# Recognition of an Hsp20-type chaperone by a nanobody

The target was an Hsp20-type molecular chaperone, or possibly one domain of it, from Salinarchaeum sp. Harcht-Bsk1. The site was a surface of β-strands and a neighbouring loop near the N-terminus, with aliphatic and charged side chains lying close together.

Target: MGQPSGIDEPTAAGQPSVVVPPIDVYETADEVLIHVDTPGFEEDEIELRADEQTLLVTAVREQEPEEGRSPLLLERPTHLERVVQIPPGADVEGAKATHDDGVCTVTIPKTESRRRRTIAFQ

Starting nanobody, numbered sequentially along its chain: QVQLQESGGGLVQPGGSLRLSCSASGSSSFIVRMGWYRQALGKQRELVANISYIGITNYIDSVKGRFTISRDNAKNMVYLQMNSLKPEDTAVYFCNAIAQSGPFGQNGEEYWGQGTQVTVSS

The two are predicted to dock like this:
Amino acid sequence: MGQPSGIDEPTAAGQPSVVVPPIDVYETADEVLIHVDTPGFEEDEIELRADEQTLLVTAVREQEPEEGRSPLLLERPTHLERVVQIPPGADVEGAKATHDDGVCTVTIPKTESRRRRTIAFQ
Amino acid sequence: QVQLQESGGGLVQPGGSLRLSCSASGSSSFIVRMGWYRQALGKQRELVANISYIGITNYIDSVKGRFTISRDNAKNMVYLQMNSLKPEDTAVYFCNAIAQSGPFGQNGEEYWGQGTQVTVSS
């Protein structure tokens, strides 16, 4: 599975550009589960916005010089941006998110209109 | 399919200004990145500037401080404000967009406009 836009060029100042993080999407009987790789980003650096059709994941951190060190190579991204299309029948109002081990997990319950019904012969 | 339409090109004197606009229309693809490329007579097409959905910009060195890229996400518009124009800025300017498609937004697709001529001459 490829990324939508691949890896962008560095900025003209040599800073890492926006990176599209990898994702996995799973579906269970009751939920849609979305994993987003966010290594090196703290929970408060990650923003999740959703509407009925899309989940936008953004992450921004500052890369400031630390006293006593000069950068020689900076390849780790400071900006992540990914859009995920949400399957129909998901109830975005009930979405929950966790962040653990560099992975952001968004869980979206399915609406009741997605329940299967048994159709009887007469 | 995304369709890109440029406007705002024209003839201007050195030191003058122009503002290019590009609108993206078409089916419901999410536009993760928009930008401008240019191609002068007898030269290869080159990036001028691009901007991510969250507003992270990148410029080639020769336009830094003179050109400003911006976008309006609600309207799927990108703009290039070109100030202090020089004869070497003369080129056809092309709008470019990277869009996400597919059931989860997993596909990345690149689109180009038809181009608009910018001519800087006395």
């Amino acid at each position: 599975m490829g990324q939508p836009s691949g890896i962008d060029e560095p900025t003209a100042a040599g800073q890492p550009s926006v990176v599209v993080p990898p994702i996995d999407v799973y579906e269970t009987a009751d939920e849609v589960l979305i994993h987003v790789d966010t290594p090196g980003f703290e929970e408060d650096e990650i923003e999740l916005r959703a509407d009925e059709q899309t989940l936008l994941v953004t992450a921004v951190r500052e890369q400031e010089p630390e006293e006593g060190r000069s950068p020689l190579l900076l390849e780790r991204p400071t900006h992540l941006e990914r859009v995920v299309q949400i399957p129909p029948g998901a109830d975005v109002e009930g979405a929950k998110a966790t962040h653990d081990d560099g992975v952001c997990t968004v869980t979206i319950p399915k609406t009741e209109s997605r329940r299967r019904r048994t159709i009887a012969f007469q | 399919q995304v369709q890109l339409q440029e406007s705002g090109g024209g003839l201007v004197q050195p030191g003058g200004s122009l503002r290019l606009s590009c609108s993206a229309s078409g089916s419901s693809s999410f536009i993760v990145r928009m930008g401008w490329y240019r191609q002068a007579l007898g030269k290869q097409r080159e990036l001028v500037a691009n901007i991510s959905y969250i507003g992270i910009t990148n410029y080639i060195d020769s336009v830094k401080g003179r050109f400003t890229i911006s976008r309006d996400n609600a309207k799927n518009m990108v703009y290039l404000q070109m100030n202090s124009l020089k004869p070497e800025d003369t080129a056809v300017y092309f709008c470019n967009a990277i869009a996400q498609s597919g059931p989860f937004g997993q596909n990345g697709e690149e689109y180009w406009g038809q181009g608009t001529q910018v001519t800087v001459s006395s």

All structures and outcomes were computed rather than measured, each variant being scored on its predicted interface.

In the starting model, the nanobody's CDR2 lay against the target's V18, L56, T58, H79 and E81. F30 of CDR1 and Q100 of CDR3 met the target's V83, while F104 of CDR3 reached its V25, Q85 and P87. Each trial mutated the parent sequence, meaning the best nanobody up to that point.

## Trial 1: F30W/N58I/P103T

F30W/N58I/P103T scored below the parent sequence. F30 had rested on the target's V83, P103 in CDR3 had grazed its Q85, and N58 in CDR2 had lacked a steady partner. The variant could not be placed reliably, so the fault could not be traced to the larger ring or to either other change.

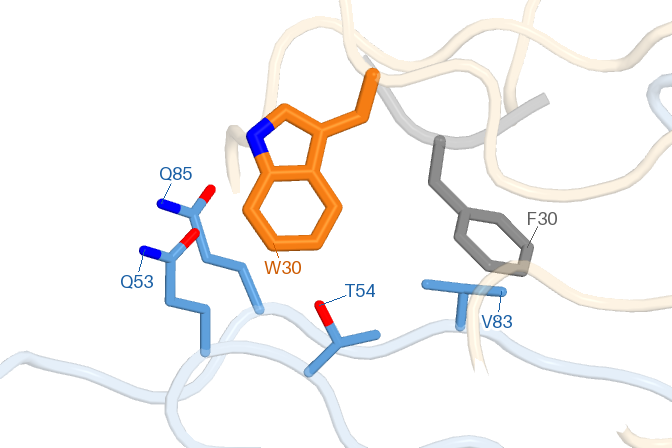
F30W near the target's T54, V83 and Q85, with the old side chain gray, the new one orange and target residues blue. Throughout, dashed lines are the polar contacts of just the one model drawn; some don't hold up in repeat predictions, and the text doesn't count them.

## Trial 2: I98L/G105F/Q106A

The CDR3 mutations I98L/G105F/Q106A scored above the parent sequence and were kept. L98 reached the target's V20, where I98 had made no lasting contact. G105 had only skimmed the target, whereas F105 lay against V83 and Q85 and formed a backbone hydrogen bond with R82. A106, like Q106, merely brushed R82.

The nanobody also shifted, bringing its V32 onto the target's V20 and its S52 into a hydrogen bond with E81. Covering exposed valines with nonpolar groups plausibly helped, though this trial could not apportion the credit.

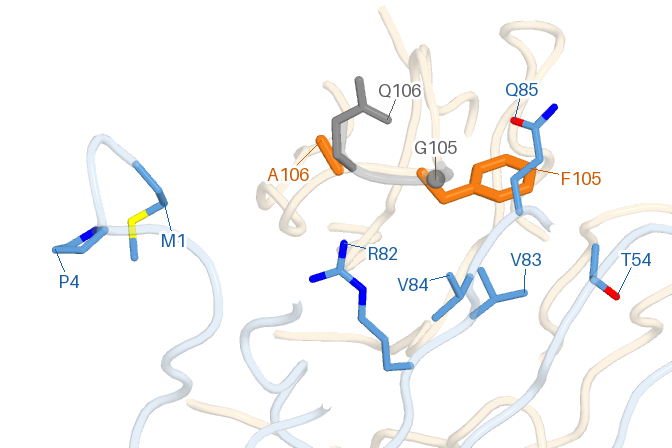
G105F and Q106A beside the target's R82, V83 and Q85.

## Trial 3: R33K

With R33K in CDR1, the variant scored below the parent sequence. Arginine had lain against the target's V18, which lysine scarcely reached. Both are positively charged, so the longer reach and flat guanidinium group of arginine probably mattered more than charge alone.

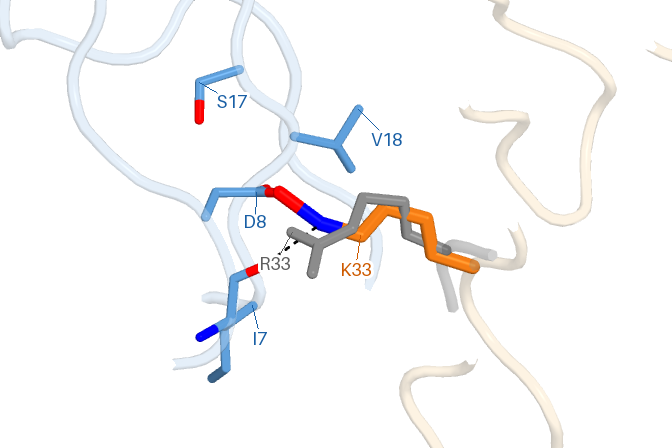
R33K near the target's D8, S17 and V18.

## Trial 4: N107E

N107E in CDR3 also scored below the parent sequence. Neither asparagine nor glutamate held a steady contact with the target. The binding pose moved, but the contacts offered no explanation for the loss.

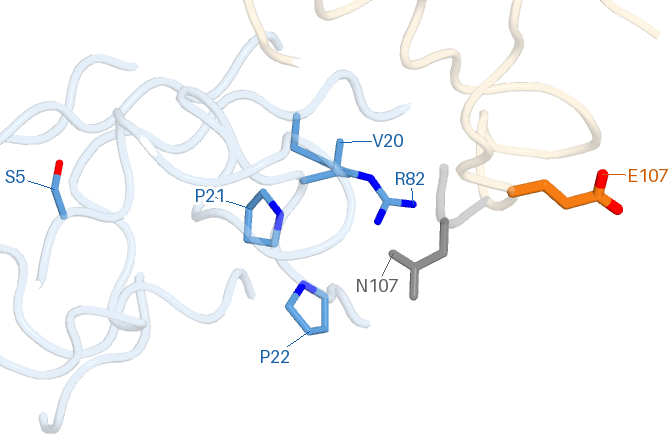
N107E with the target's V20, P21 and R82.

## Trial 5: F104Q

F104Q scored above the parent sequence and was carried forward. The phenylalanine had covered the target's V25 and P87, while glutamine only brushed Q85. Giving up a hydrophobic contact would usually be a cost, but here the nanobody repositioned and its F30 gained the target's L56. The ring may have held CDR3 in a way that suited the rest of the interface less well.

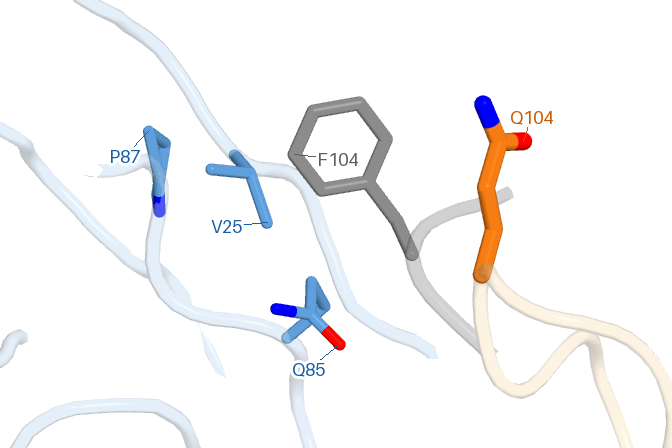
F104Q near the target's V25, Q85 and P87.

## Trial 6: S52L/I54G/Q100Y

S52L/I54G/Q100Y scored far below the parent sequence. S52 and the backbone of I54 had both hydrogen-bonded to the target's E81, and I54 had also leaned on T58 and E81. Q100 had touched the target's V20, R82 and V83 and bonded to the V83 backbone. No dependable complex emerged once a hydroxyl, an aliphatic side chain and an amide had been replaced together, and any of these losses could have been responsible.

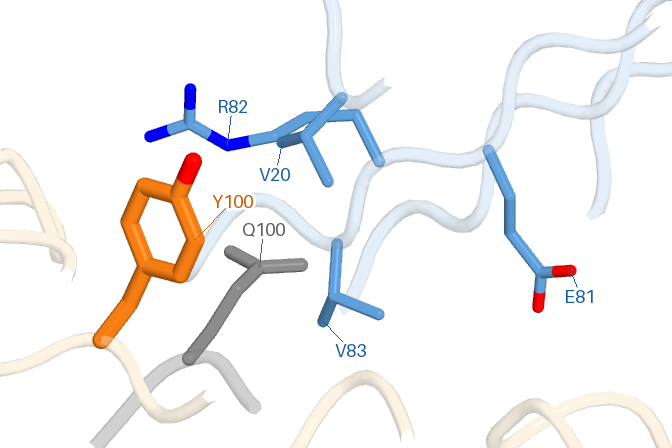
Q100Y among the target's V20, E81, R82 and V83.

## Trial 7: S28N/V32L/G108S

S28N/V32L/G108S scored above the parent sequence and replaced it. In CDR1, V32 had touched the target's V18 and V20, but the longer L32 lay against E81, whose side chain offers methylene groups as well as a charge. In CDR3, S108 settled onto the target's V20, which glycine had only skimmed. Position 28 had no steady contact before or after.

In the adjusted pose, L98 added the target's V18, while F30 left L56 and I54 lost its packing against E81. The gain may have come from this redistribution, with no single mutation isolated.

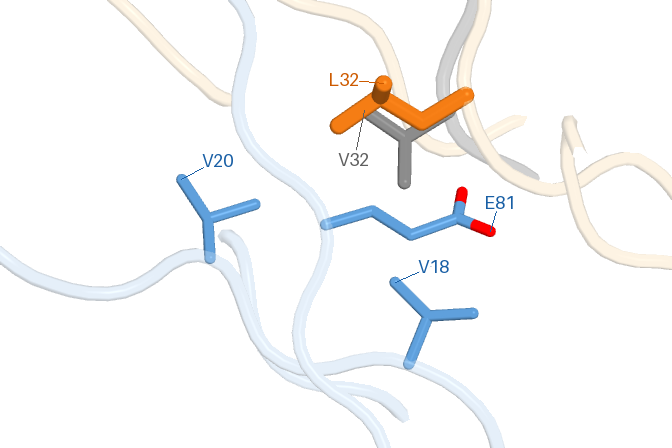
V32L with the target's V18, V20 and E81.

## Trial 8: F105G

The reversion F105G scored far below the parent sequence. The ring's contact with the target's V83 disappeared, although G105 and Q104 made backbone hydrogen bonds with R82, and Q104 reached V25. As the nanobody moved, I54 lost its backbone bond to the target's E81, L98 left V18 and S108 left V20. This single change suggested that F105 steadied the whole pose, both by covering V83 and by making CDR3 less flexible than glycine would.

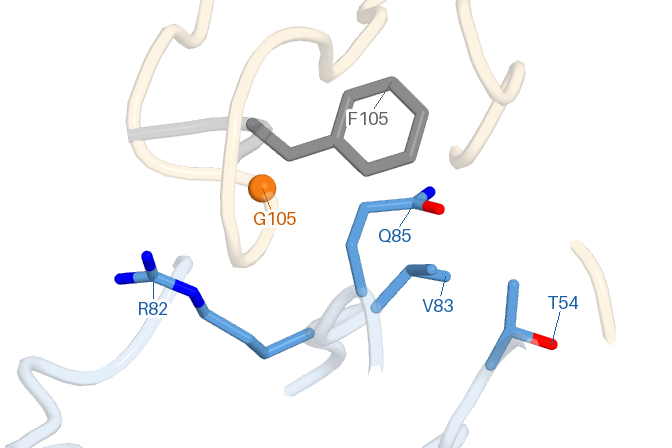
F105G beside the target's R82, V83 and Q85.

## Trial 9: S108M

With S108M, the score fell far below that of the parent sequence. Methionine still touched the target's V20, but the pose changed: R33 and L98 both lost the target's V18, and I56 lost V60. The longer side chain probably needed more room than was available, preserving its own contact at the expense of others.

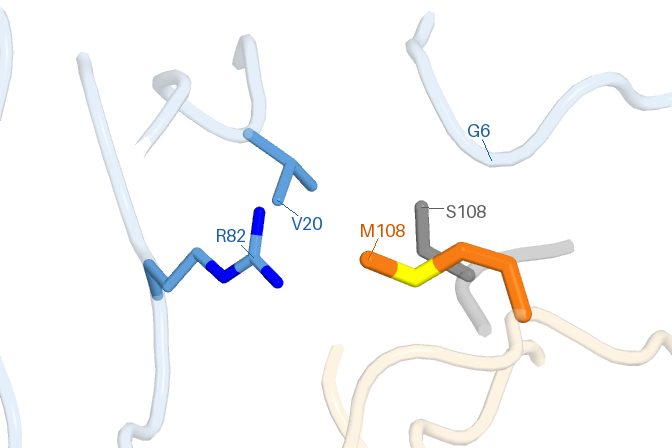
S108M near the target's G6, V20 and R82.

## Trial 10: Y53N/I54L/I56K

The CDR2 mutations Y53N/I54L/I56K scored far below the parent sequence. N53 retained the tyrosine's contact with the target's L56 and its backbone bond to E81. L54, however, turned to the target's E47, R49 and L56, giving up the isoleucine's contacts with T58 and H79 and its backbone bond to E81. K56 kept the target's V60 but lost H79.

S52 also lost its bond to E81. New contacts, from L32 to the target's R82 and from the R33 backbone to E81, did not compensate. The two β-branched isoleucines may have fitted this strand surface better, though neither was tested alone.

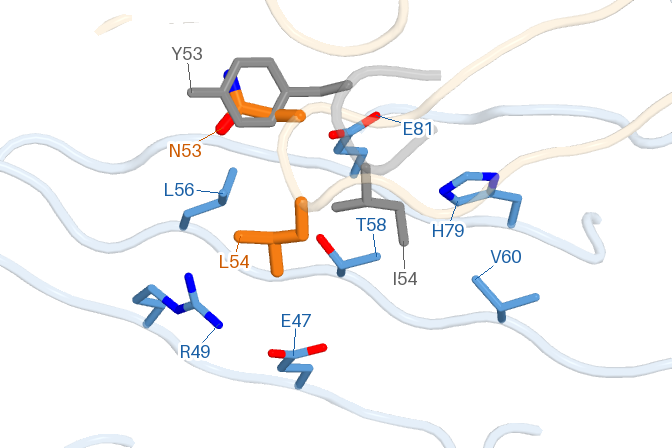
I54L and Y53N with the target's E47, R49, L56, T58, H79 and E81.

## Trial 11: S52L/I54W/E109Y

S52L/I54W/E109Y scored far below the parent sequence, and its placement on the target was uncertain. Leucine could not supply the S52 side-chain bond to the target's E81, and tryptophan may have been too large for the space I54 occupied against T58 and H79. E109 in CDR3 had made no steady contact, and its role remained unknown.

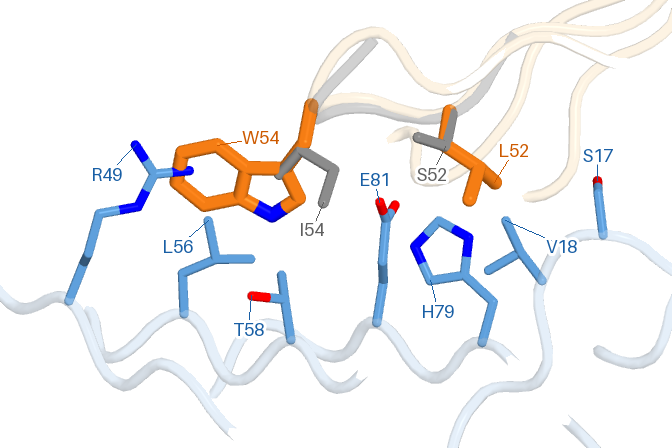
I54W and S52L near the target's V18, T58, H79 and E81, with the variant laid onto the earlier design's pose.

## Trial 12: L32K/S52H/F105T

L32K/S52H/F105T likewise scored far below the parent sequence. L32 and S52 had engaged the target's E81, and F105 its V83. Lysine might in principle pair with the glutamate, but no trustworthy pose was found to support that. Removing the F105 ring had already proved costly and may have contributed again.

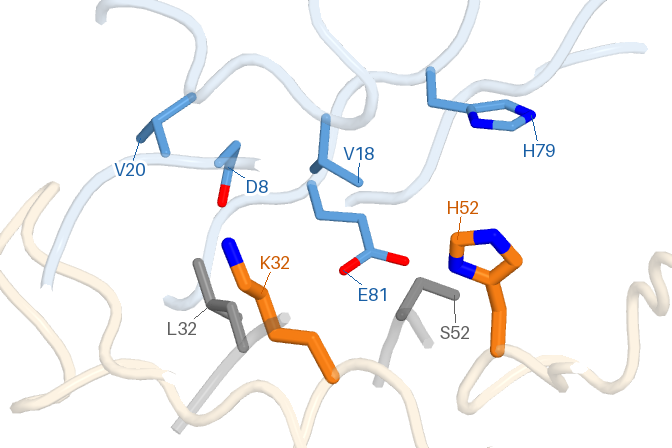
L32K and S52H around the target's V18, H79 and E81.

## Trial 13: L32A

L32A alone scored far below the parent sequence. Alanine hardly reached the target's E81, against which leucine had rested. The nanobody shifted so that F30 met the target's L56 and Q100 met V20, without making up the loss. In this background, position 32 appeared to need enough length to span the gap to E81.

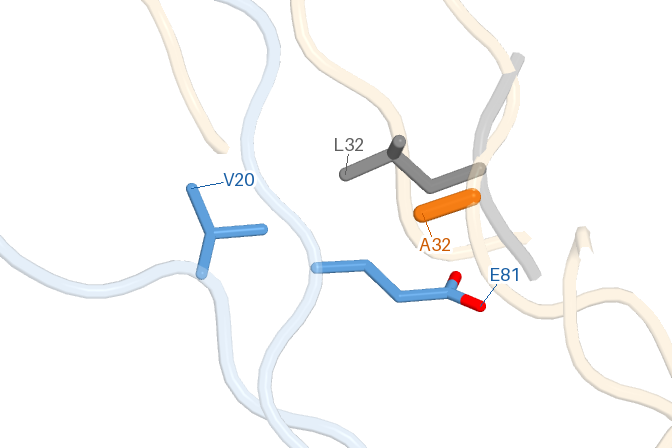
L32A with the target's V20 and E81.

## Trial 14: L32W/Y53K/L98R

For L32W/Y53K/L98R, the score lay far below that of the parent sequence, and no reliable binding geometry was predicted. L32 had met the target's E81, Y53 its L56 and E81, and L98 its V18 and V20. Extra bulk at position 32 and charges beside nonpolar target residues were all plausible liabilities, but could not be separated.

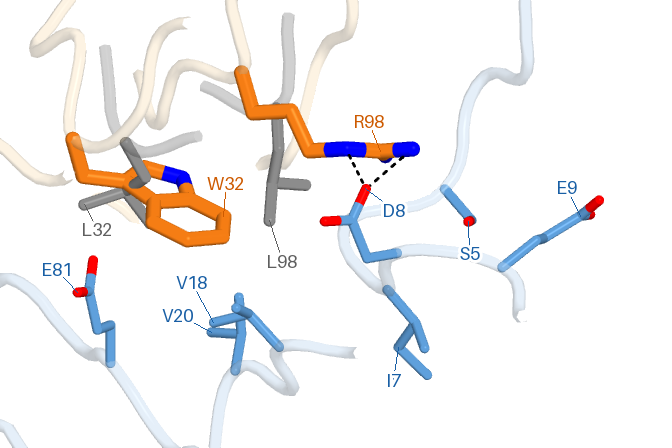
L32W and L98R near the target's V18, V20 and E81.

## Trial 15: F30L/S52N/F105P

F30L/S52N/F105P scored far below the parent sequence. It removed both rings that had flanked the target's V83 and replaced the serine bonded to E81. Proline may also have distorted CDR3, but the modelled complex was too uncertain to show what had happened.

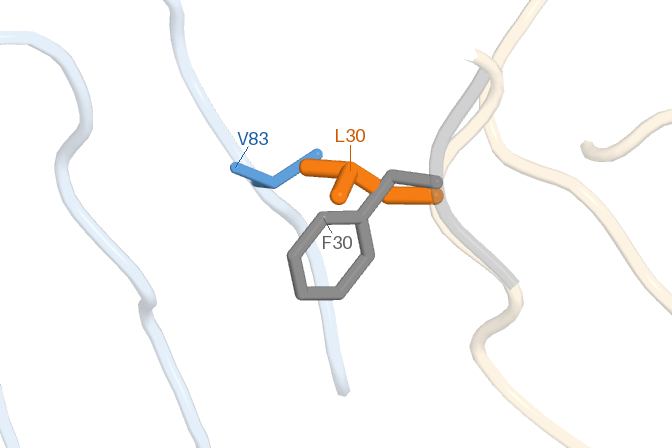
F30L beside the target's V83, with the variant laid onto the earlier design's pose.

## Trial 16: L98V

L98V, although conservative, scored far below the parent sequence. Leucine had bridged the target's V18 and V20, whereas valine only grazed V20, and the pose moved. Isoleucine had also lacked steady contact in the starting design. Hydrophobicity alone therefore seemed insufficient, and leucine's branch, set farther from the backbone, probably supplied the necessary reach.

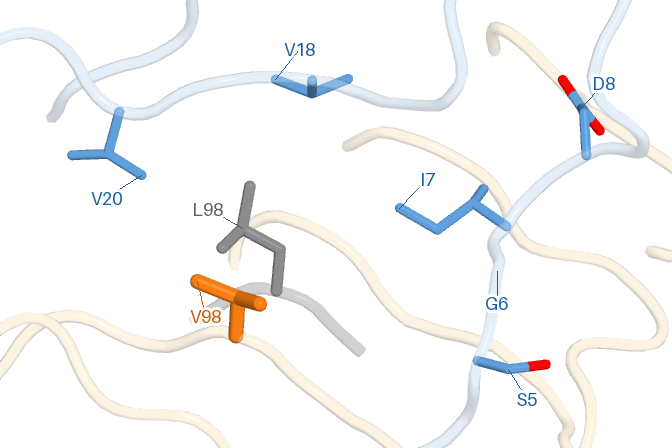
L98V near the target's I7, V18 and V20.

## The resulting design

The best design came from trial 7 and carried S28N/V32L/I98L/F104Q/G105F/Q106A/G108S. It scored far above the starting nanobody, and its interface was predicted with moderate confidence.

Final nanobody: QVQLQESGGGLVQPGGSLRLSCSASGSNSFILRMGWYRQALGKQRELVANISYIGITNYIDSVKGRFTISRDNAKNMVYLQMNSLKPEDTAVYFCNALAQSGPQFANSEEYWGQGTQVTVSS

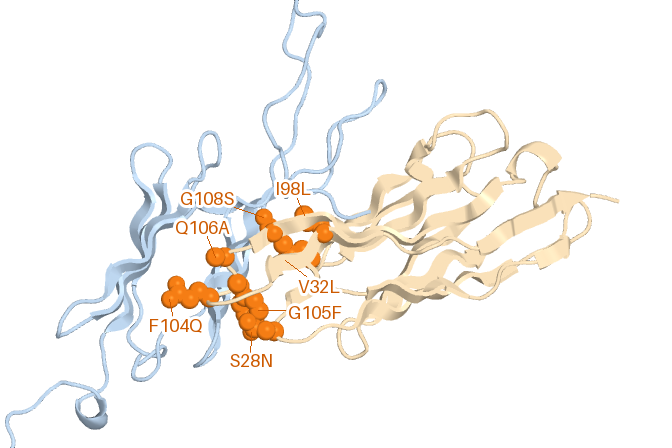
The whole final complex, with the target pale blue, the nanobody pale orange and side chains that differ from the start as orange spheres.

## What the target asked of a binder

At the target's V18 and V20, the predictions favored side chains of closely matched size: leucine at nanobody position 98, arginine at 33 and a small residue such as serine at 108. At the target's V83, they favored an aromatic ring at 105, accompanied by F30 and the hydrogen-bonding amide of Q100. Position 104 did better with glutamine, whose backbone bonded to the target's Q85 in the final model, than with phenylalanine.

The target's E81 formed the polar centre, met by L32, the S52 hydroxyl and the backbones of Y53 and I54. Around it, Y53 covered the target's L56, while I54 and I56 covered T58, V60 and H79. Every variant that altered these CDR2 residues scored far lower, but always with several mutations present, so their individual requirements remained uncertain.

The clearest changes to avoid were shortening L32 or L98, removing the F105 ring and putting a long side chain at 108, with smaller penalties for lysine at 33 and glutamate at 107. Overall, the predictions favored covering the target's exposed valines while leaving the hydrogen bonds to its E81 undisturbed.